A glycine, set in a short loop between two strands, lay at the centre of the site where an antibody Fv met its target, an archaeal DUF504 domain-containing protein. Having no side chain, it left its backbone open to close approach. All structures and binding outcomes described here were computed, not measured.

Target sequence: MSTPRELLNRIKWSVSPSLEDVLVYYVDRGAPSDVGCVQGEVIEKLERGLFVLKGGTHIPYHRIFRIEHRGTPIYYREDKDPRAKPPRS

Starting antibody: VH: EVQLQQSGPELVKPGASVKMSCKASGYTSTLYFIHWNKQSHGKSLEWIGYILIYNGNAGYNHKFKGKATLTVDKSSSTAYMDVRTLTSEDSAVYYCGRFNSFDLDYWGQGTTLTVSS VL: DVLMTQTPLSLPVSLGDQASISCRSSQTLLFDPNLYLLEWYLQKPGQSPKLLIYKASSRASGVPDRFSGSGSGTDFTLKISRVEAEDLGVYYCFQALHYPRTFGGGTKLEIK

This is the structural model for those sequences.
């Protein structure tokens, strides 16, 4: 299974010079539902261990649990999705 | 709960245009794709295209370029599809949805379009 | 366009039977090693389609384990181990790798 870094680079360099039609979902402790989401258009750099947003935010690839490209889910780690598990009661 | 509510049925004459809507509720952001599909009576589905609510970028099945136009009102989280130059071939149920999610599948209830003289 | 061919077009069964539905694509649906962008949907009369299987073999949430998907490359199969009345309807395969995204023609699962 390809890593999030490999998938994002494949899209950026093999399909388009940009990540315009990409949505990236990552674990963001403290955000609503602990989920962050960014469109690929705001990703400035794809570094070795992390990606960098316009504005300087650094996000490690291992926090990514879901990637959509042109509306198609191409990566999903349900076991990492904060919203996928019901609360235990 | 996430819901997609589509506009009501339409009965229109050939040559006219129709604009139907798909209102999303329960989403906390506009960073998602809405897909549109056509289903003629008794037949399979045809994928029309997608639109990203956040920026209005759309991609189309080439069979529907010039026939369908996808737009969005980000402030109301409502996607629209305009179908022009209607013929009887356009009579169908049209679905909006986020139906190709890994384990998250949301479809609107469908909008029935009847093109009749 | 990628042609998705389903067989059979109609599948009459008795309740409790095993059912098997085939979907063949005109091009490979392999995106990554072991990642096939092939989905199965069930449309019951008067309803919107519902996702059953994604990535060729992964069951969607709430889908009973009597549903299983398999296959690779261009050949995919949906199996129902014991058909129940709620399983009746039309089954569609769908590919999301190639533009335009395309559906199969459907297989109607019905009582004989």
């Amino acid at each position: 299974m390809s890593t999030p870094r490999e998938l994002l680079n494949r899209i950026k360099w093999s399909v388009s010079p940009s990540l315009e039609d990409v949505l990236v979902y990552y674990v963001d402790r403290g955000a609503p539902s602990d989920v962050g989401c960014v469109q690929g258009e705001v990703i400035e750099k794809l570094e070795r261990g992390l990606f960098v947003l316009k504005g300087g935010t650094h996000i490690p690839y291992h926090r990514i649990f879901r990637i959509e490209h042109r509306g198609t889910p191409i990566y999903y780690r349900e076991d990492k999705d904060p919203r996928a598990k019901p609360p235990r009661s | 709960e996430v819901q997609l509510q589509q506009s009501g049925p339409e009965l229109v004459k050939p040559g006219a245009s129709v604009k139907m809507s798909c209102k999303a509720s329960g989403y906390t952001s506009t960073l998602y794709f809405i897909h549109w599909n056509k289903q003629s009576h008794g037949k399979s589905l045809e994928w029309i295209g997608y639109i990203l609510i956040y920026n209005g970028n759309a991609g189309y099945n080439h069979k529907f370029k010039g026939k369908a136009t996808l737009t969005v009102d980000k402030s109301s989280s409502t996607a629209y599809m305009d179908v022009r130059t209607l013929t009887s071939e356009d009579s169908a149920v049209y679905y909006c949805g986020r139906f190709n999610s890994f384990d998250l599948d949301y479809w609107g209830q469908g909008t029935t379009l009847t093109v009749s003289s | 366009d990628v042609l998705m061919t389903q067989t059979p077009l109609s599948l009459p069964v008795s309740l409790g039977d095993q059912a098997s539905i085939s979907c063949r694509s005109s091009q490979t649906l392999l995106f990554d090693p072991n990642l096939y962008l092939l989905e199965w949907y069930l449309q019951k009369p008067g309803q919107s389609p519902k996702l059953l299987i994604y990535k060729a073999s992964s069951r969607a949430s709430g889908v009973p384990d009597r549903f299983s998907g398999s296959g690779s490359g261009t050949d995919f199969t949906l199996k129902i181990s014991r058909v129940e009345a709620e399983d009746l309807g039309v089954y569609y395969c769908f590919q999301a790798l190639h533009y335009p995204r395309t559906f199969g023609g459907g297989t109607k699962l019905e009582i004989k």

Antibody residues are marked HC (heavy chain) or LC (light chain) and numbered sequentially along each chain; unmarked residues belong to the target. At the start, the glycine, Gly71, lay against HC Phe33 and formed backbone hydrogen bonds with HC His35 and HC Asn100. Each mutant was made from, and compared with, the best design so far, called the incumbent.

LC Phe31Asn/Asn34Asp replaced a ring resting on Leu7 and Ile74, and an asparagine with no steady partner. Predicted affinity increased, and both changes were kept. The new side chains only grazed the target, but LC Tyr54 and LC Lys55 gained contact with Glu78, and the LC Ala96 backbone hydrogen-bonded to Thr72. The pair may have let the light chain settle more favorably.

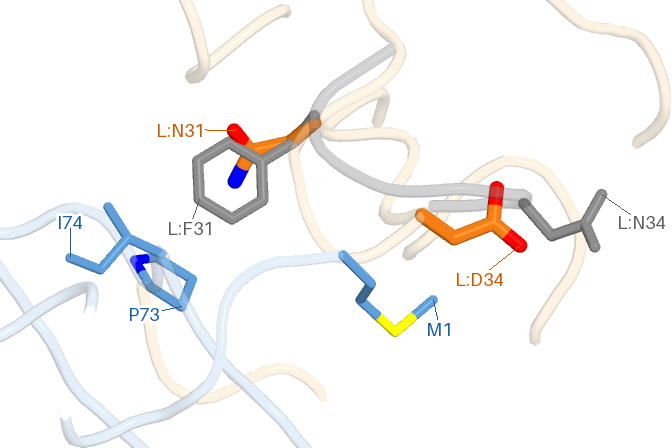
LC Phe31Asn/Asn34Asp, with old side chains in gray, new ones in orange, and target Met1, Pro73 and Ile74 in blue. Only one of the repeated predictions is pictured each time, with dashes for its possible hydrogen bonds; a bond that most other predictions lack is treated as absent in the text.

HC Leu31Lys/LC Arg101Lys altered a leucine nestled among Leu23, Cys37, Val38 and Gln39, and an arginine hydrogen-bonded to Thr72. The predicted effect was strongly negative. No reliable pose emerged, so new contacts could not be assigned. Putting a charge on a largely nonpolar patch was a plausible cause, though the changes were not separated.

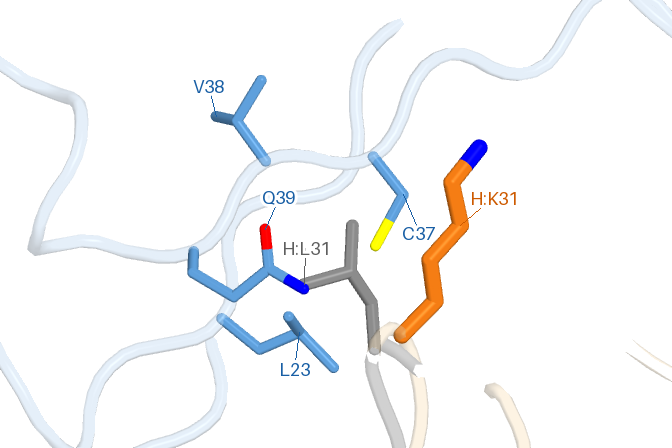
HC Leu31Lys beside target Leu23, Cys37, Val38 and Gln39.

In HC Asn57Arg/LC Arg101Met, the outgoing asparagine had hydrogen-bonded to Glu20 and Asp21, and the outgoing arginine to Thr72. Predicted affinity rose, making this mutant the incumbent. HC Arg57 formed salt bridges with Glu20, Asp21 and Glu41, while LC Met101 merely brushed Thr72. Matching a long cation to an acidic cluster probably helped, although the methionine may also have contributed.

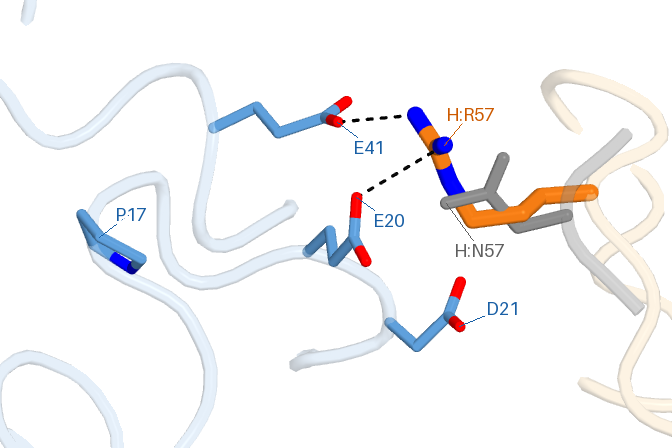
HC Asn57Arg with target Glu20, Asp21 and Glu41.

HC Tyr32Thr/Phe33Tyr changed a tyrosine at the edge of Leu23 and the phenylalanine covering Asp21, Leu23, Arg70 and Gly71. A large decrease in predicted affinity followed. HC Thr32 hydrogen-bonded to Tyr25, but the new ring lay against Glu68 and Gly71, and HC Leu31 lost Leu23 and Val38. Either change could have disturbed the loop's nonpolar packing.

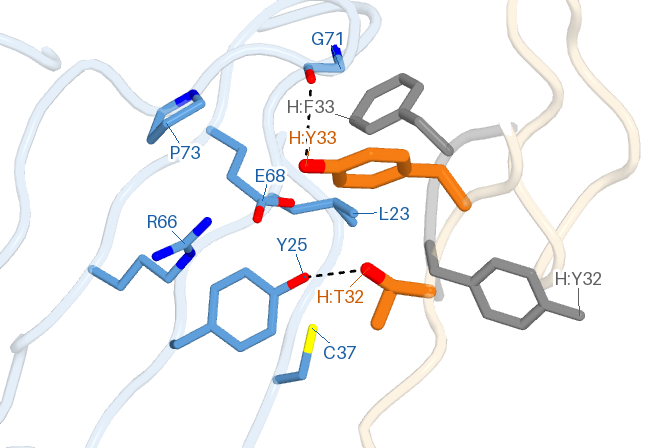
HC Tyr32Thr/Phe33Tyr among target Leu23, Tyr25, Glu68 and Gly71.

HC Phe102Pro removed a CDR-H3 ring that leaned on Tyr76. The predicted effect was positive, and the proline was carried forward. It made only slight contact with Tyr76, yet LC Pro33 now met Tyr75 and LC Leu37 met Pro73. A smaller, more rigid residue perhaps allowed the neighboring light chain to approach.

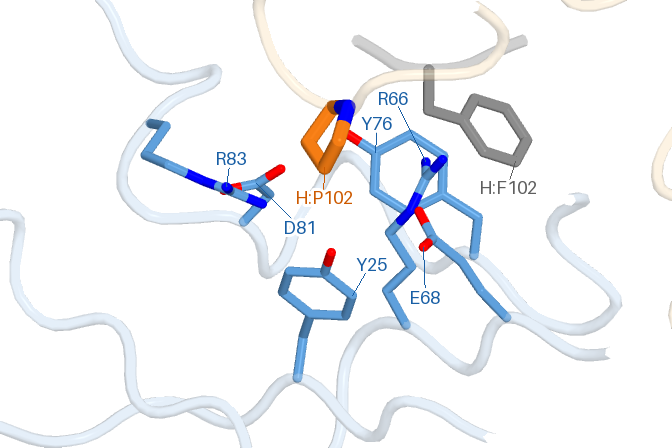
HC Phe102Pro near target Tyr25, Arg66, Tyr76 and Arg83.

LC Tyr99Leu exchanged a tyrosine that lay along Arg70 and hydrogen-bonded to its backbone. Predicted affinity decreased, so the tyrosine stayed. Leucine preserved the packing but had no hydroxyl to offer, and the missing bond was the likely cost.

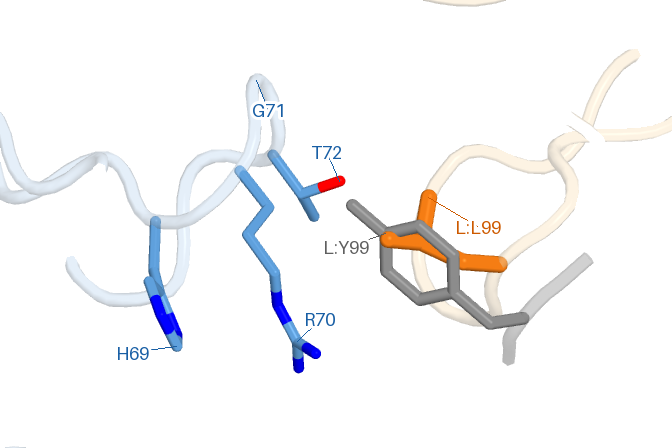
LC Tyr99Leu with target His69, Arg70, Gly71 and Thr72.

HC Tyr54Gln/Phe99Asn replaced one ring that contacted Gln39 and another with no lasting target contact. The pair had a positive predicted effect and joined the incumbent. HC Gln54 scarcely reached Gln39, and HC Asn99 remained unengaged. Elsewhere, LC Leu35 gained Ile74 while HC Asn100 lost Pro73. These contacts did not clearly explain the gain.

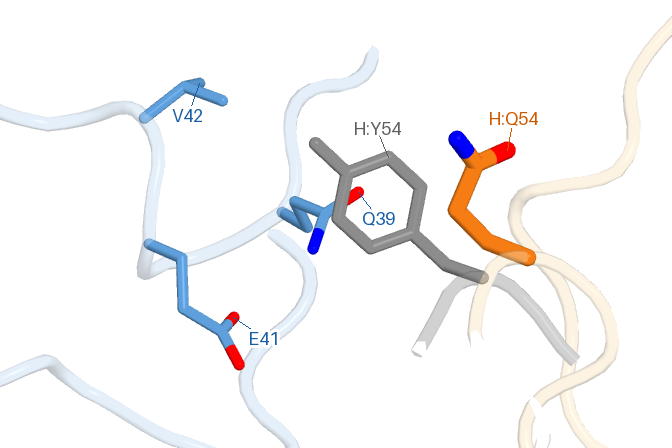
HC Tyr54Gln beside target Gln39, Glu41 and Val42.

LC Asn31Phe restored the original ring in place of an asparagine that skimmed Pro73 and Ile74. Predicted affinity fell sharply. The phenylalanine rested on Ile74 and made a backbone hydrogen bond to Arg10, but HC His35 switched from Gly71 to Arg70, and HC Arg57 lost its salt bridge with Glu41. Bulk here apparently bought local contact at the expense of the fit elsewhere.

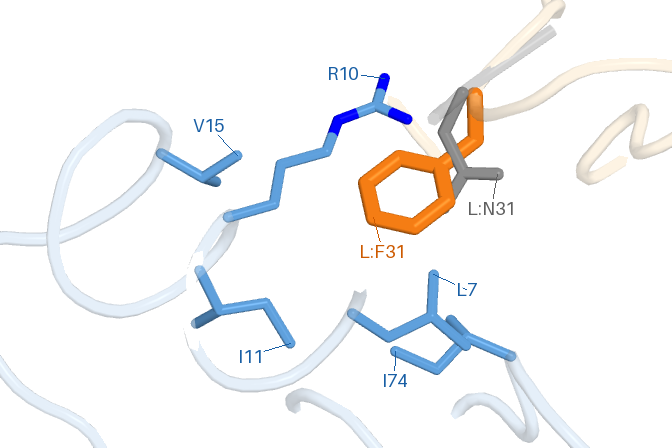
LC Asn31Phe with target Leu7, Arg10, Ile11 and Ile74.

HC Leu31Phe enlarged the side chain seated on Leu23, Cys37 and Gln39. The predicted effect was markedly negative. Phenylalanine kept those partners and added a backbone hydrogen bond to Tyr25, so the contacts did not account for the loss. A broad, flat ring may simply have fitted the patch less well than branched leucine.

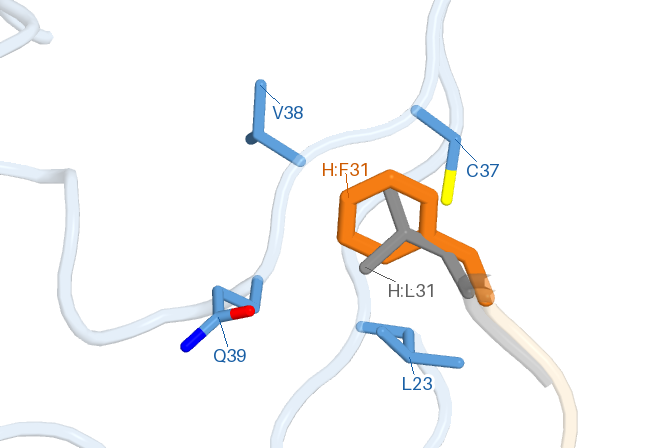
HC Leu31Phe against target Leu23, Cys37, Val38 and Gln39.

HC Leu31Phe/LC Met101Phe combined that change with replacement of the methionine now lying against Thr72. Again, predicted affinity dropped steeply. HC Phe31 reached Val38 as well, and LC Phe101 retained Thr72. The light-chain ring evidently provided no rescue, though its own effect remained unresolved.

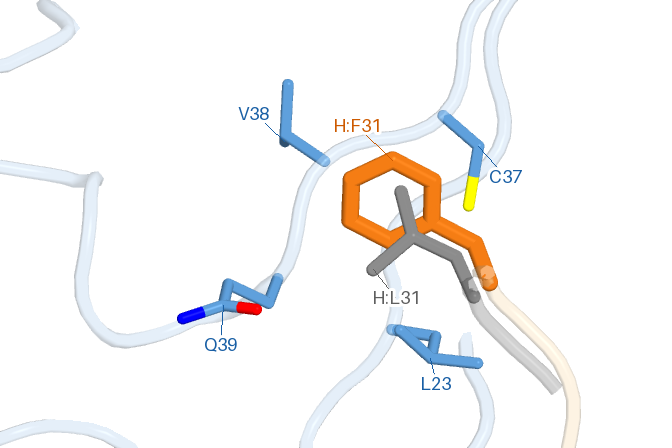
HC Leu31Phe in the double mutant, with target Leu23, Cys37, Val38 and Gln39.

HC Phe33Arg/His35Gln changed both the ring spanning Asp21, Leu23, Arg70 and Gly71 and the histidine bonded to the glycine's backbone. The result was a large loss of predicted affinity. HC Arg33 paired with Glu68 but sat near the like-charged Arg66, and HC Gln35 found no stable partner. HC Leu31 also left Leu23 and Cys37. Repulsion and lost contacts probably outweighed the new salt bridge.

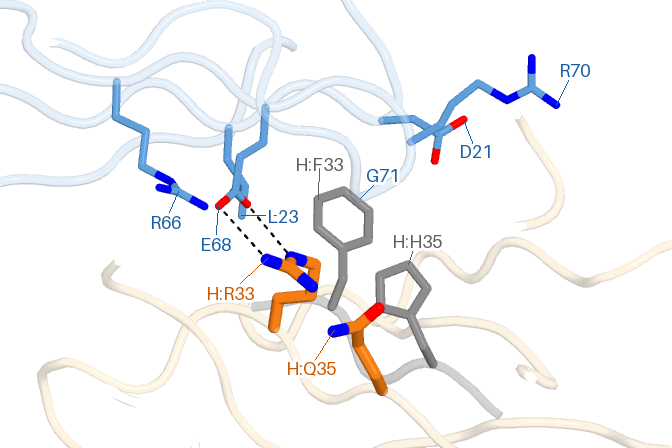
HC Phe33Arg/His35Gln among target Leu23, Arg66, Glu68 and Gly71.

LC Asp34Phe/Leu37Ile involved an aspartate in glancing contact with Met1 and a leucine just reaching Thr72 and Pro73. Predicted affinity was essentially unchanged, and the incumbent stood. The phenylalanine settled on Met1 and the isoleucine behaved like leucine, while LC Pro33 lost Leu7 and LC Met101 lost Thr72. Small gains and losses may have cancelled.

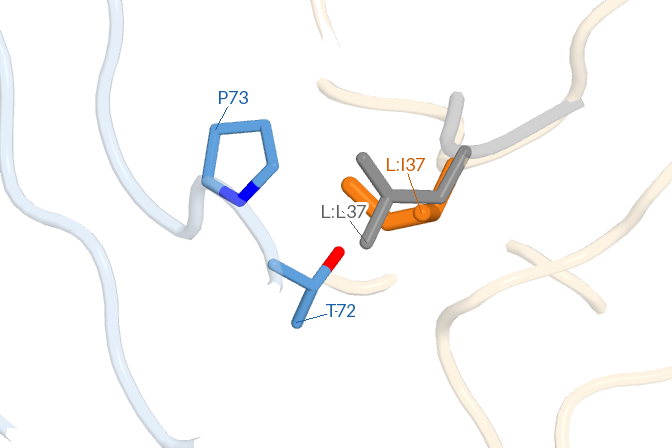
LC Leu37Ile beside target Thr72 and Pro73.

LC Asp32Ser/Ser58Gly replaced an aspartate that hydrogen-bonded to Ser2 and formed a salt bridge with Arg10, along with a serine lacking steady target contact. The predicted effect was negative. Neither new residue engaged the target. Loss of the carboxylate was the likelier cause, since serine is shorter and uncharged.

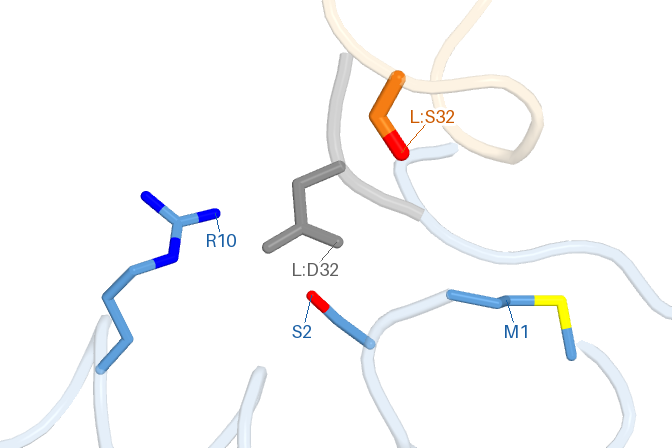
LC Asp32Ser with target Met1, Ser2 and Arg10.

HC Leu31Asn/LC Asp32Ser removed the same aspartate from Ser2 and Arg10, and the leucine from Leu23, Cys37 and Gln39. Predicted affinity declined. LC Ser32 again had no partner, whereas HC Asn31 kept Leu23 and Cys37 and hydrogen-bonded to the latter's backbone. Asparagine, close to leucine in size, may have been less disruptive than phenylalanine, but it was never tested alone.

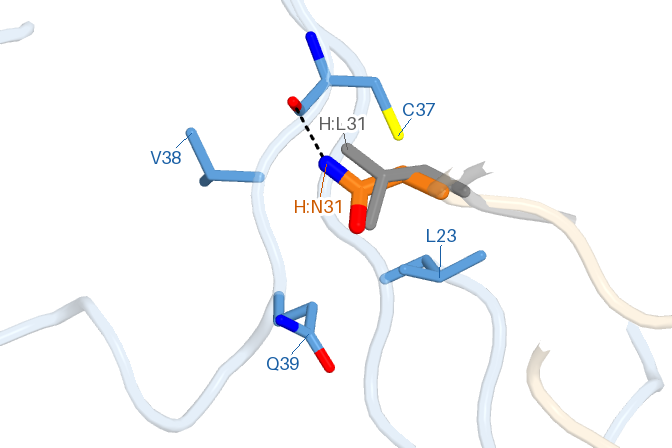
HC Leu31Asn near target Leu23, Cys37, Val38 and Gln39.

LC Asn31Phe/Asp32Ala changed the asparagine bordering Pro73 and Ile74 together with the aspartate holding Ser2 and Arg10. This mutant fell far below the incumbent in predicted affinity. The pose shifted, with the ring against Leu7, Arg10 and Ile11 and the alanine touching Arg10. The bond from HC His35 to Gly71 and the bridge from HC Arg57 to Glu41 disappeared, as with LC Asn31Phe alone, suggesting that the ring again displaced the interface.

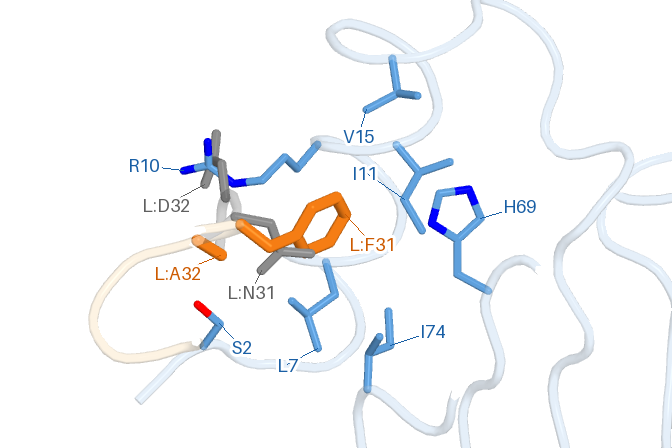
LC Asn31Phe/Asp32Ala with target Ser2, Leu7, Arg10, Ile11 and Ile74.

The best design overall carried HC Tyr54Gln/Asn57Arg/Phe99Asn/Phe102Pro and LC Phe31Asn/Asn34Asp/Arg101Met. Its interface was confidently modelled, and its predicted affinity was far above that of the starting antibody.

Final antibody: VH: EVQLQQSGPELVKPGASVKMSCKASGYTSTLYFIHWNKQSHGKSLEWIGYILIQNGRAGYNHKFKGKATLTVDKSSSTAYMDVRTLTSEDSAVYYCGRNNSPDLDYWGQGTTLTVSS VL: DVLMTQTPLSLPVSLGDQASISCRSSQTLLNDPDLYLLEWYLQKPGQSPKLLIYKASSRASGVPDRFSGSGSGTDFTLKISRVEAEDLGVYYCFQALHYPMTFGGGTKLEIK

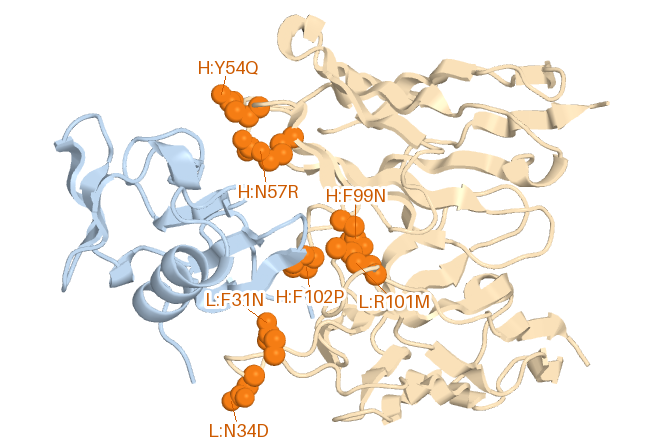
The final complex, with the target in pale blue, the antibody in pale orange and side chains that differ from the start as orange spheres.

The predictions favored a binder that gripped the glycine loop, with HC Phe33 covering it, HC His35 and LC Tyr99 hydrogen-bonding to its backbone, and a medium-sized aliphatic residue, HC Leu31, on the adjacent Leu23 and Cys37. Around this core they favored complementary charges: HC Arg57 at the acidic cluster of Glu20, Asp21 and Glu41, LC Asp32 at Arg10, and LC Lys55 at Glu78. Several of these preferences rested on paired changes or on contacts alone.

Single changes supported a compact asparagine at LC 31 and proline at HC 102 over phenylalanine. The predictions discouraged phenylalanine at position 31 of either chain, as well as mutants that removed the LC 32 carboxylate or put a positive charge at HC 31 or HC 33. Extra local contact was a poor trade whenever it came with a loosened hold on Gly71.